Designing a minibinder against an MmcQ/YjbR family protein

The surface covered by this binder is a stretch of beta sheet with its neighboring loops and helices, where exposed aromatic side chains lie among charged ones. It belongs to an MmcQ/YjbR family DNA-binding protein from a Flavobacteriales bacterium. The binder has 64 residues and two helices.

Target sequence: MDAQTAREMALDMPGTAEKEHFGRPSYSVKKKIYMTLWLDDHRAVMKLTPDQQRALHEGHPEAFAAVPNKWGQHGWTNVFMGHCDERLFRYAMDLAWRNVAPKWILPTREAPPRVS

Starting binder sequence: SEEEEIIEGELMMAFLYAEQQAKKILKKSGKPVTKKNVKELMKIILAMIGPATKKYIEEALKDD

A model of the two together, with the target as the first chain:
């Protein structure tokens, strides 16, 4: 998964704004961040639920791991872009977007297909 | 709350940034990259970040 493709995927999500925090791109809906890019580490961080995080880690342990602190315990997840293809990355990012998007925006996008 | 969700992402980024910078400094200094050394240096880095970031961290520490 490359940085330009990740950015394009995020900007296609309804209501997404791109901002910068500490030189790292962040993607949010109504100021709620759902994904950040840590490009010097070739990774993303996504706001998943603990259940989503567990399922993705169990299915793809090389691609997903909880952030190793209290934010990881609340669902924030490292996505290792070198081990995550475009289809899998889009699936996870769509879940993250749905976790922060207001309910009125959700009908404007098709639910992601289940992976595996 | 909605405010808590907004602040959570910004605090998470500040924390991860401070952690990353602490590890880089320790590696450059030749010091061990241990959890203790990282945490001590993170406290310094977070204190040096601007008032808005410091305010967010202090608010998170006041959780009831």
């Amino acid at each position: 998964m490359d940085a330009q493709t990740a950015r394009e995927m995020a900007l296609d999500m309804p209501g997404t704004a791109e901002k910068e925090h500490f030189g790292r791109p962040s993607y949010s809906v109504k100021k709620k961040i759902y994904m950040t890019l840590w490009l010097d580490d070739h990774r993303a961080v996504m706001k998943l639920t603990p259940d989503q995080q567990r399922a993705l880690h169990e299915g793809h342990p090389e691609a997903f791991a909880a952030v190793p602190n209290k934010w990881g315990q609340h669902g924030w997840t490292n996505v290792f872009m070198g081990h995550c293809d475009e289809r899998l990355f889009r699936y996870a990012m769509d879940l993250a977007w749905r976790n922060v998007a207001p309910k009125w925006i959700l009908p404007t996008r098709e639910a992601p297909p289940r992976v595996s | 709350s909605e405010e808590e969700e907004i602040i959570e992402g910004e605090l998470m980024m500040a924390f991860l940034y401070a952690e990353q910078q602490a590890k880089k400094i320790l590696k450059k200094s030749g010091k061990p990259v241990t959890k203790k050394n990282v945490k001590e240096l993170m406290k310094i880095i977070l204190a040096m970040i601007g008032p808005a970031t410091k305010k967010y961290i202090e608010e998170a520490l006041k959780d009831d």

At the start, the binder's first helix makes nearly all the contacts, lying across target F22, W38, W71 and W76 and forming salt bridges with target K32, K47 and D40. All structures and outcomes here are computed rather than measured, with each change in binding reflecting how a structure prediction model scores the interface.

The first design carries Q20V, which is predicted to improve binding. In the first helix, binder Q20 hydrogen bonds to target R24, D40 and D41 and rests against target W38. Valine keeps only the W38 contact, while binder M13 trades target S26 for W38 and binder E10 gains a hydrogen bond to target H21. Exposed hydrogen bonds compete with water, so a compact nonpolar group beside the tryptophan may be worth more. Q20V is carried forward.

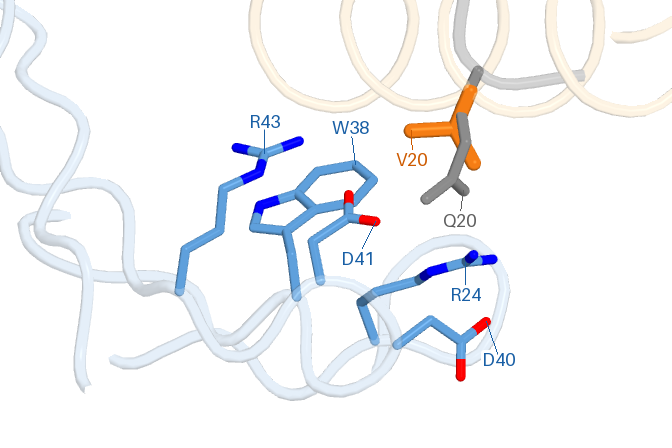
Q20V beside target R24, W38, D40 and D41, with the old side chain gray, the new one orange and target residues blue. The close-ups each come from a single predicted structure, whose polar contacts are dashed; only those that persist from model to model count as bonds in the text.

Adding M13Y is expected to reduce affinity. Binder M13, midway along the first helix, lies against target H21, T36 and W38. Tyrosine keeps these, reaches target R24 and S26, and hydrogen bonds to the target backbone. However, binder A14 loses its contact with target F22, and binder Y56 loses its hydrogen bond to that residue's backbone. The rigid ring may fit only at its neighbors' expense. Methionine stays.

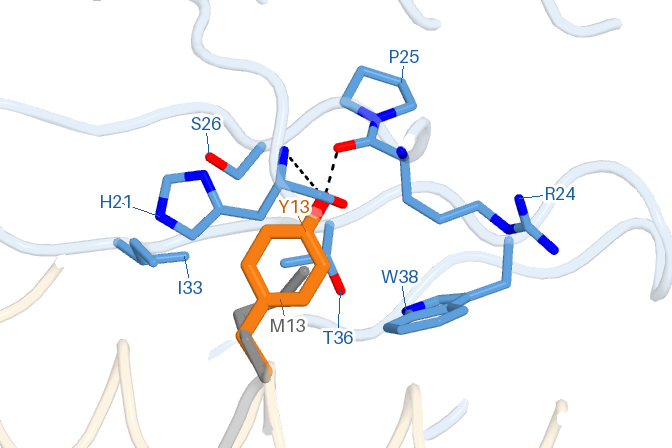
M13Y among target H21, R24, S26, T36 and W38.

The pair E2D+F15H is superior by the score to the best design so far. Near the binder's amino terminus, aspartate stays against target K32 and adds a salt bridge to it. Histidine at position 15 keeps the phenylalanine's contact with target W71 but lets go of target N69. Either the charge pair or the smaller, more polar ring could be responsible, and both replacements are kept.

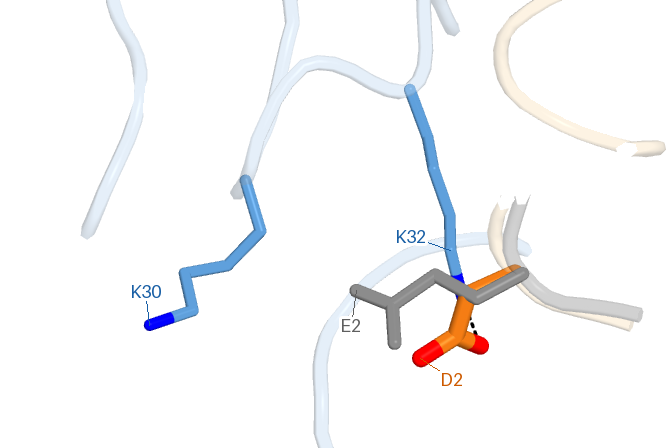
E2D near target K30 and K32.

V20Q is predicted to impair binding greatly. The returning glutamine recovers its hydrogen bonds to target R24, D40 and D41, and binder H15 gains one to target W71. Valine has now outperformed glutamine in two backgrounds, a reminder that more hydrogen bonds need not make a better interface. V20 remains.

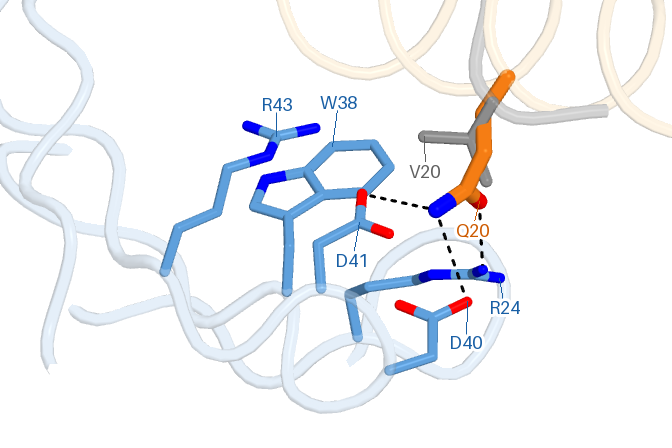
V20Q with target R24, W38, D40 and D41.

Next comes H15L+A52E, which is expected to hurt a great deal. Leucine touches target W71, as histidine does. In the second helix, binder A52 grazes target F22, whereas glutamate finds no lasting partner. Binder Y17 also comes away from target R24 and W38, and binder Y56 loses its backbone hydrogen bond to target F22. A charge near that ring may be unwelcome, although the two replacements cannot be separated here. Neither is kept.

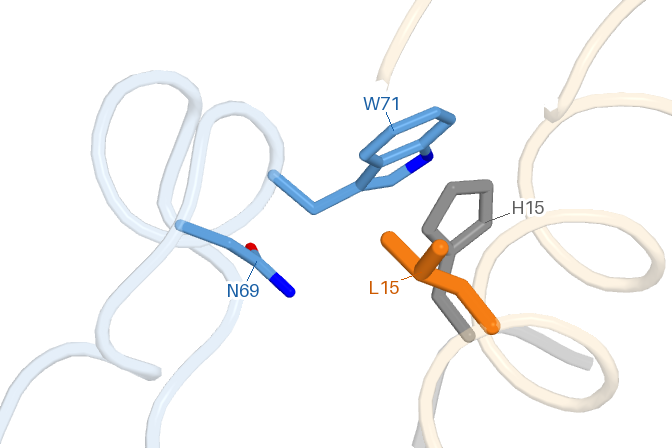
H15L next to target N69 and W71.

A60M on its own is predicted to be severely damaging. Binder A60, late in the second helix, lightly touches target K31, but methionine instead brushes target K70 and H74. Binder Y17 loses target R24 and W38, and binder Y56 loses target H21. Such different neighbors suggest that the binder shifts to accommodate the longer side chain. Alanine is retained.

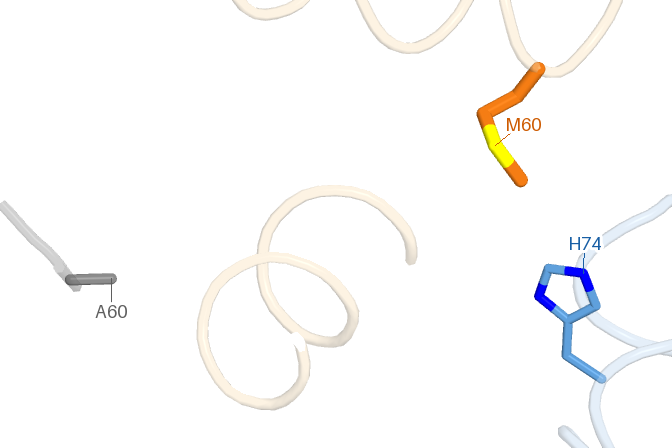
A60M near target H74, with the old binder laid onto the new pose.

With H15M, the design is inferior by the score. Methionine lies against target W71 just as histidine does, and binder E5 even gains a salt bridge to target K47, so the contacts do not explain the drop. A flat ring may simply suit the tryptophan better than a flexible chain. H15 stays.

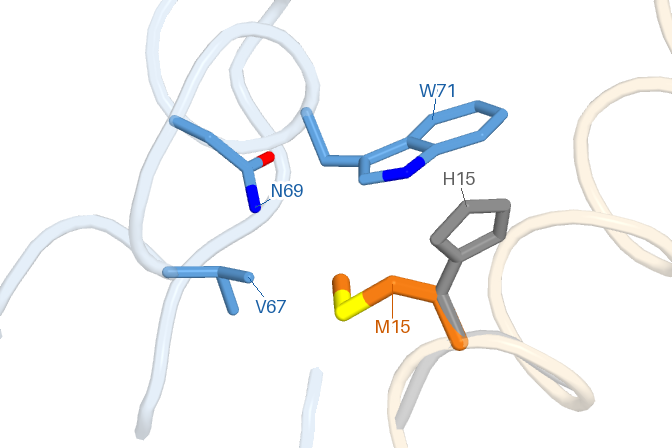
H15M beside target V67, N69 and W71.

Combining A52E+A60E is expected to reduce affinity sharply. Binder E52 again has no stable partner, while binder E60 forms a salt bridge with target K70 in place of alanine's light touch on target K31. As with A60M, binder Y17 leaves target R24 and W38, and binder Y56 leaves target H21. The new charge pair apparently comes with a poorer placement of the binder, and the design is set aside.

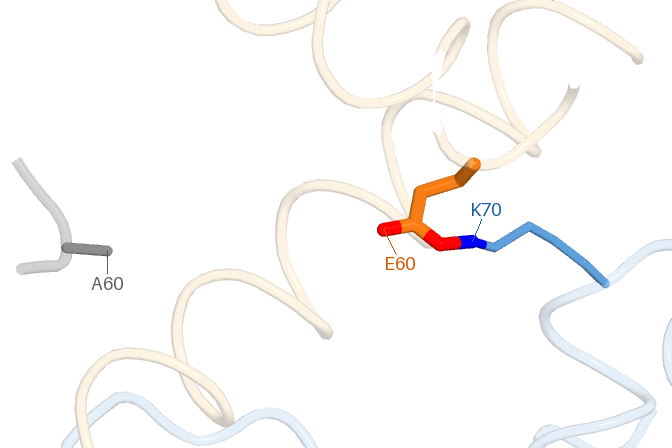
A60E and target K70, with the old binder superimposed on the new pose.

The replacement Y56I is predicted to impair binding. From the second helix, binder Y56 covers target H21 and F22 and hydrogen bonds to the backbone of the latter. Isoleucine touches both residues, but its side chain cannot form that bond. Binder M13 also loses target W38, and binder Y17 loses target R24. A polar anchor here plausibly steadies both helices, and tyrosine is kept.

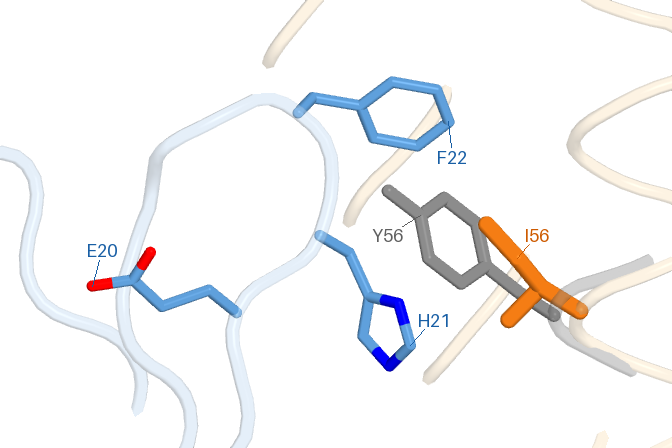
Y56I against target E20, H21 and F22.

G9M is expected to hurt badly. Binder G9, in the first helix, sits just within reach of target I33 and W76. Methionine presses on both and on target K32, but the adjacent binder E8 loses its salt bridge to target K47 and its hydrogen bond to target W76. Glycine is usually unfavorable in a helix, yet here its small size probably lets the helix approach closely enough for those bonds. It stays.

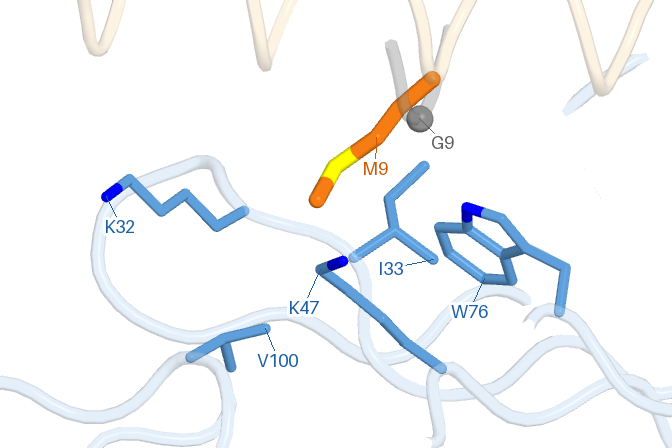
G9M among target K32, I33, K47 and W76.

The design with M12F+H15W is inferior by the score. Binder F12 keeps methionine's contacts with target V45, W71 and W76, binder W15 stays on target W71, and both reach target V67. Meanwhile binder E8, M13 and Y17 lose target W71, W38 and R24, respectively. The added bulk may prop the helix away from the surface, though each replacement's share is unknown. Both are dropped.

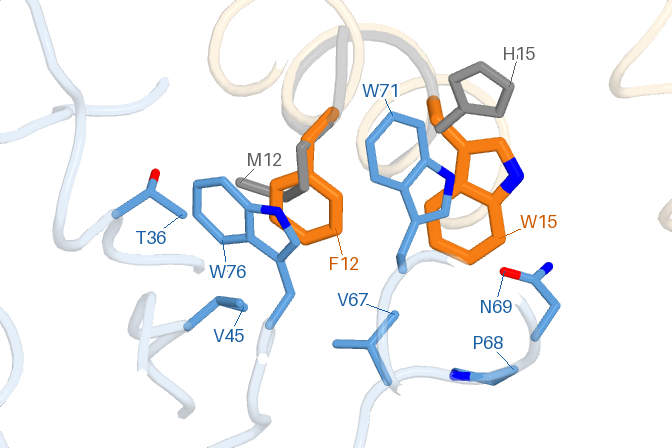
M12F+H15W with target V45, V67, W71 and W76.

E19W+A60D is predicted to be highly damaging. Tryptophan in the first helix turns a glancing contact with target P68 into a fuller one. Aspartate at position 60 settles against target K31 and forms a salt bridge with target K19. These gains do not account for the result, although it matches the other designs that replace binder A60. The best design so far is unchanged.

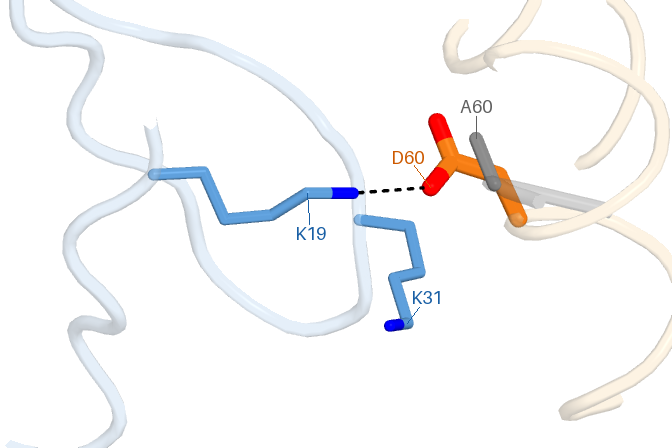
A60D with target K19 and K31.

D2S+E10I is expected to enhance affinity. Serine gives up the salt bridge to target K32 and only skims that residue. Isoleucine gives up glutamate's hydrogen bond to target H21 and sits loosely by target H21, F22 and I33. Around them, binder E8 gains contact with target W76, and binder M13 with target R24 and S26. A nonpolar side chain may suit this largely nonpolar spot and help the helix settle, though the serine could also contribute. Both replacements are carried forward.

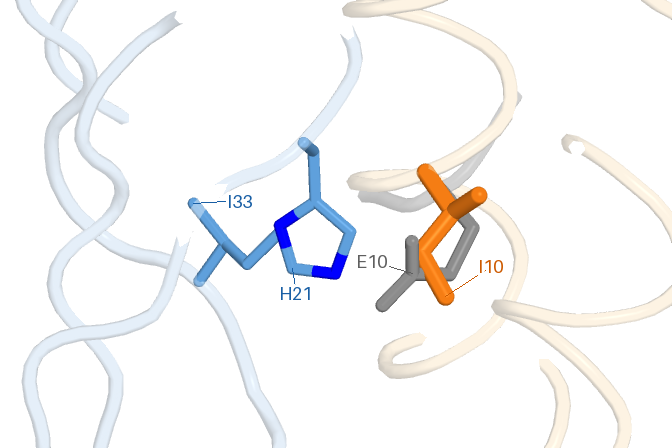
E10I beside target H21 and I33.

On this background, H15F+Y56K is predicted to be tolerated, with about the same score. Phenylalanine loses the hydrogen bond that binder H15 now makes to target N69, but touches both N69 and W71. Lysine lies along target H21 and F22, hydrogen bonding to H21 instead of the F22 backbone, and binder Y17 loses target R24. Each replacement may preserve what matters at its position, or their effects may cancel. Neither is adopted.

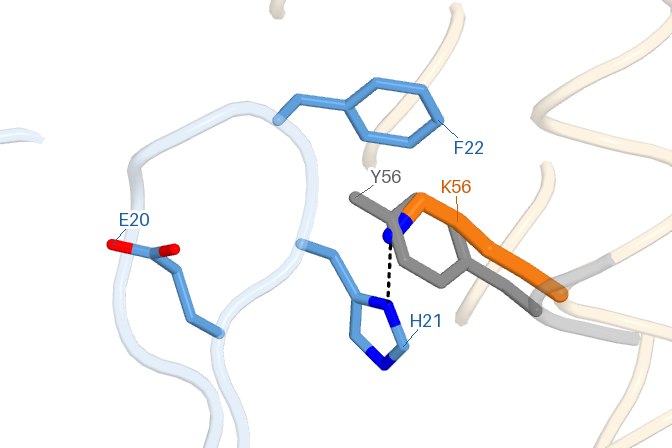
Y56K against target E20, H21 and F22.

For I6Q+L16F, the prediction is greatly impaired binding. Glutamine keeps isoleucine's contact with target K31. Binder L16 rests on target W38 and V45, whereas phenylalanine keeps W38 but leaves V45 for target V67, P68 and W71. Binder Y17 loses target R24 and W38, and the salt bridge from binder K24 to target D40 breaks. The ring may displace this end of the first helix, but neither replacement is tested alone. Both are discarded.

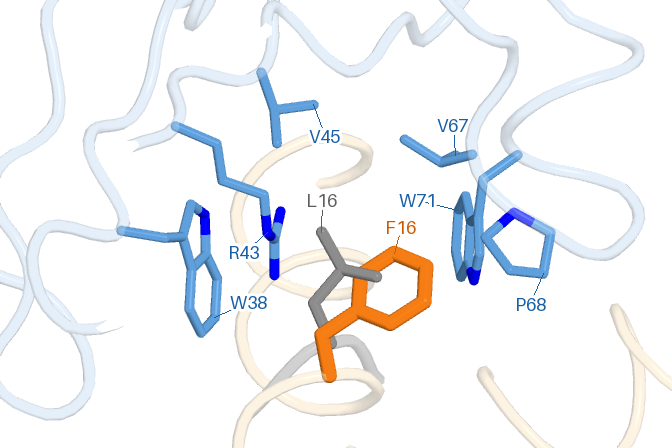
L16F among target W38, V45, V67, P68 and W71.

I10A is expected to reduce affinity markedly. Of isoleucine's light contacts with target H21, F22 and I33, alanine retains only the last. Binder M13, one turn away, loses target F22, R24 and S26. Isoleucine may therefore support its neighbor's packing, so that being nonpolar is not enough at this position without some bulk. I10 is retained.

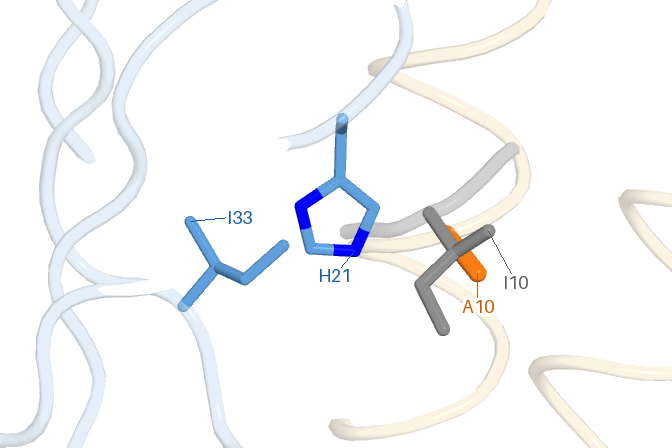
I10A beside target H21 and I33.

The best design overall differs from the start by E2S+E10I+F15H+Q20V. It is far superior to the start by the score, and its interface is predicted with confidence.

Final binder sequence: SSEEEIIEGILMMAHLYAEVQAKKILKKSGKPVTKKNVKELMKIILAMIGPATKKYIEEALKDD

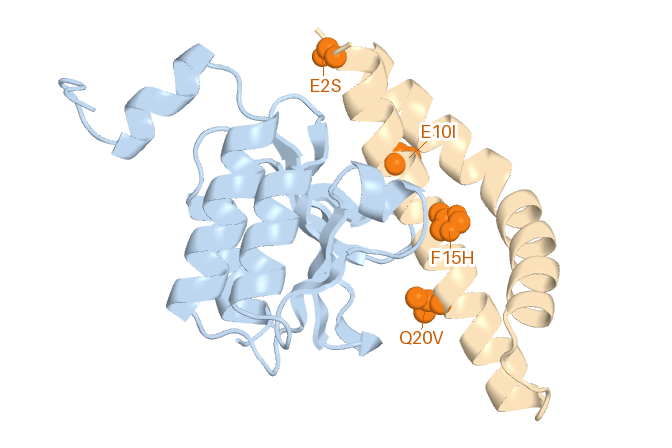
The whole final complex, with the target pale blue, the binder pale orange and the side chains that differ from the start as orange spheres.

The predictions favor a first helix that lies close to the target and covers its aromatic residues with mostly nonpolar side chains of moderate size. Binder L11 and M12 meet target W71, binder M13 and Y17 span target F22, R24 and W38, and binder L16 and V20 rest on target W38. Within this helix, the favored choices are glycine at 9, isoleucine at 10, flexible methionine at 13, a modest ring such as histidine or perhaps phenylalanine at 15, and valine over glutamine at 20.

Polar contacts frame this core, with binder E5, E8, K24 and D63 pairing with target K32, K47, D40 and K31, respectively, while a salt bridge from binder position 2 appears dispensable. In the second helix, binder I49, T53 and Y56 gather around target F22, and the predictions favor a side chain at 56 that can both pack and hydrogen bond, with alanine left at 52 and 60. They disfavor extra bulk at binder positions 9, 13 and 60 and, on the weaker evidence of paired replacements, rings at 12 and 16 or acids at 52 and 60. Above all, they disfavor new contacts that come at the cost of the hold of binder Y17 on target W38 or of binder E8 on target K47 and W76.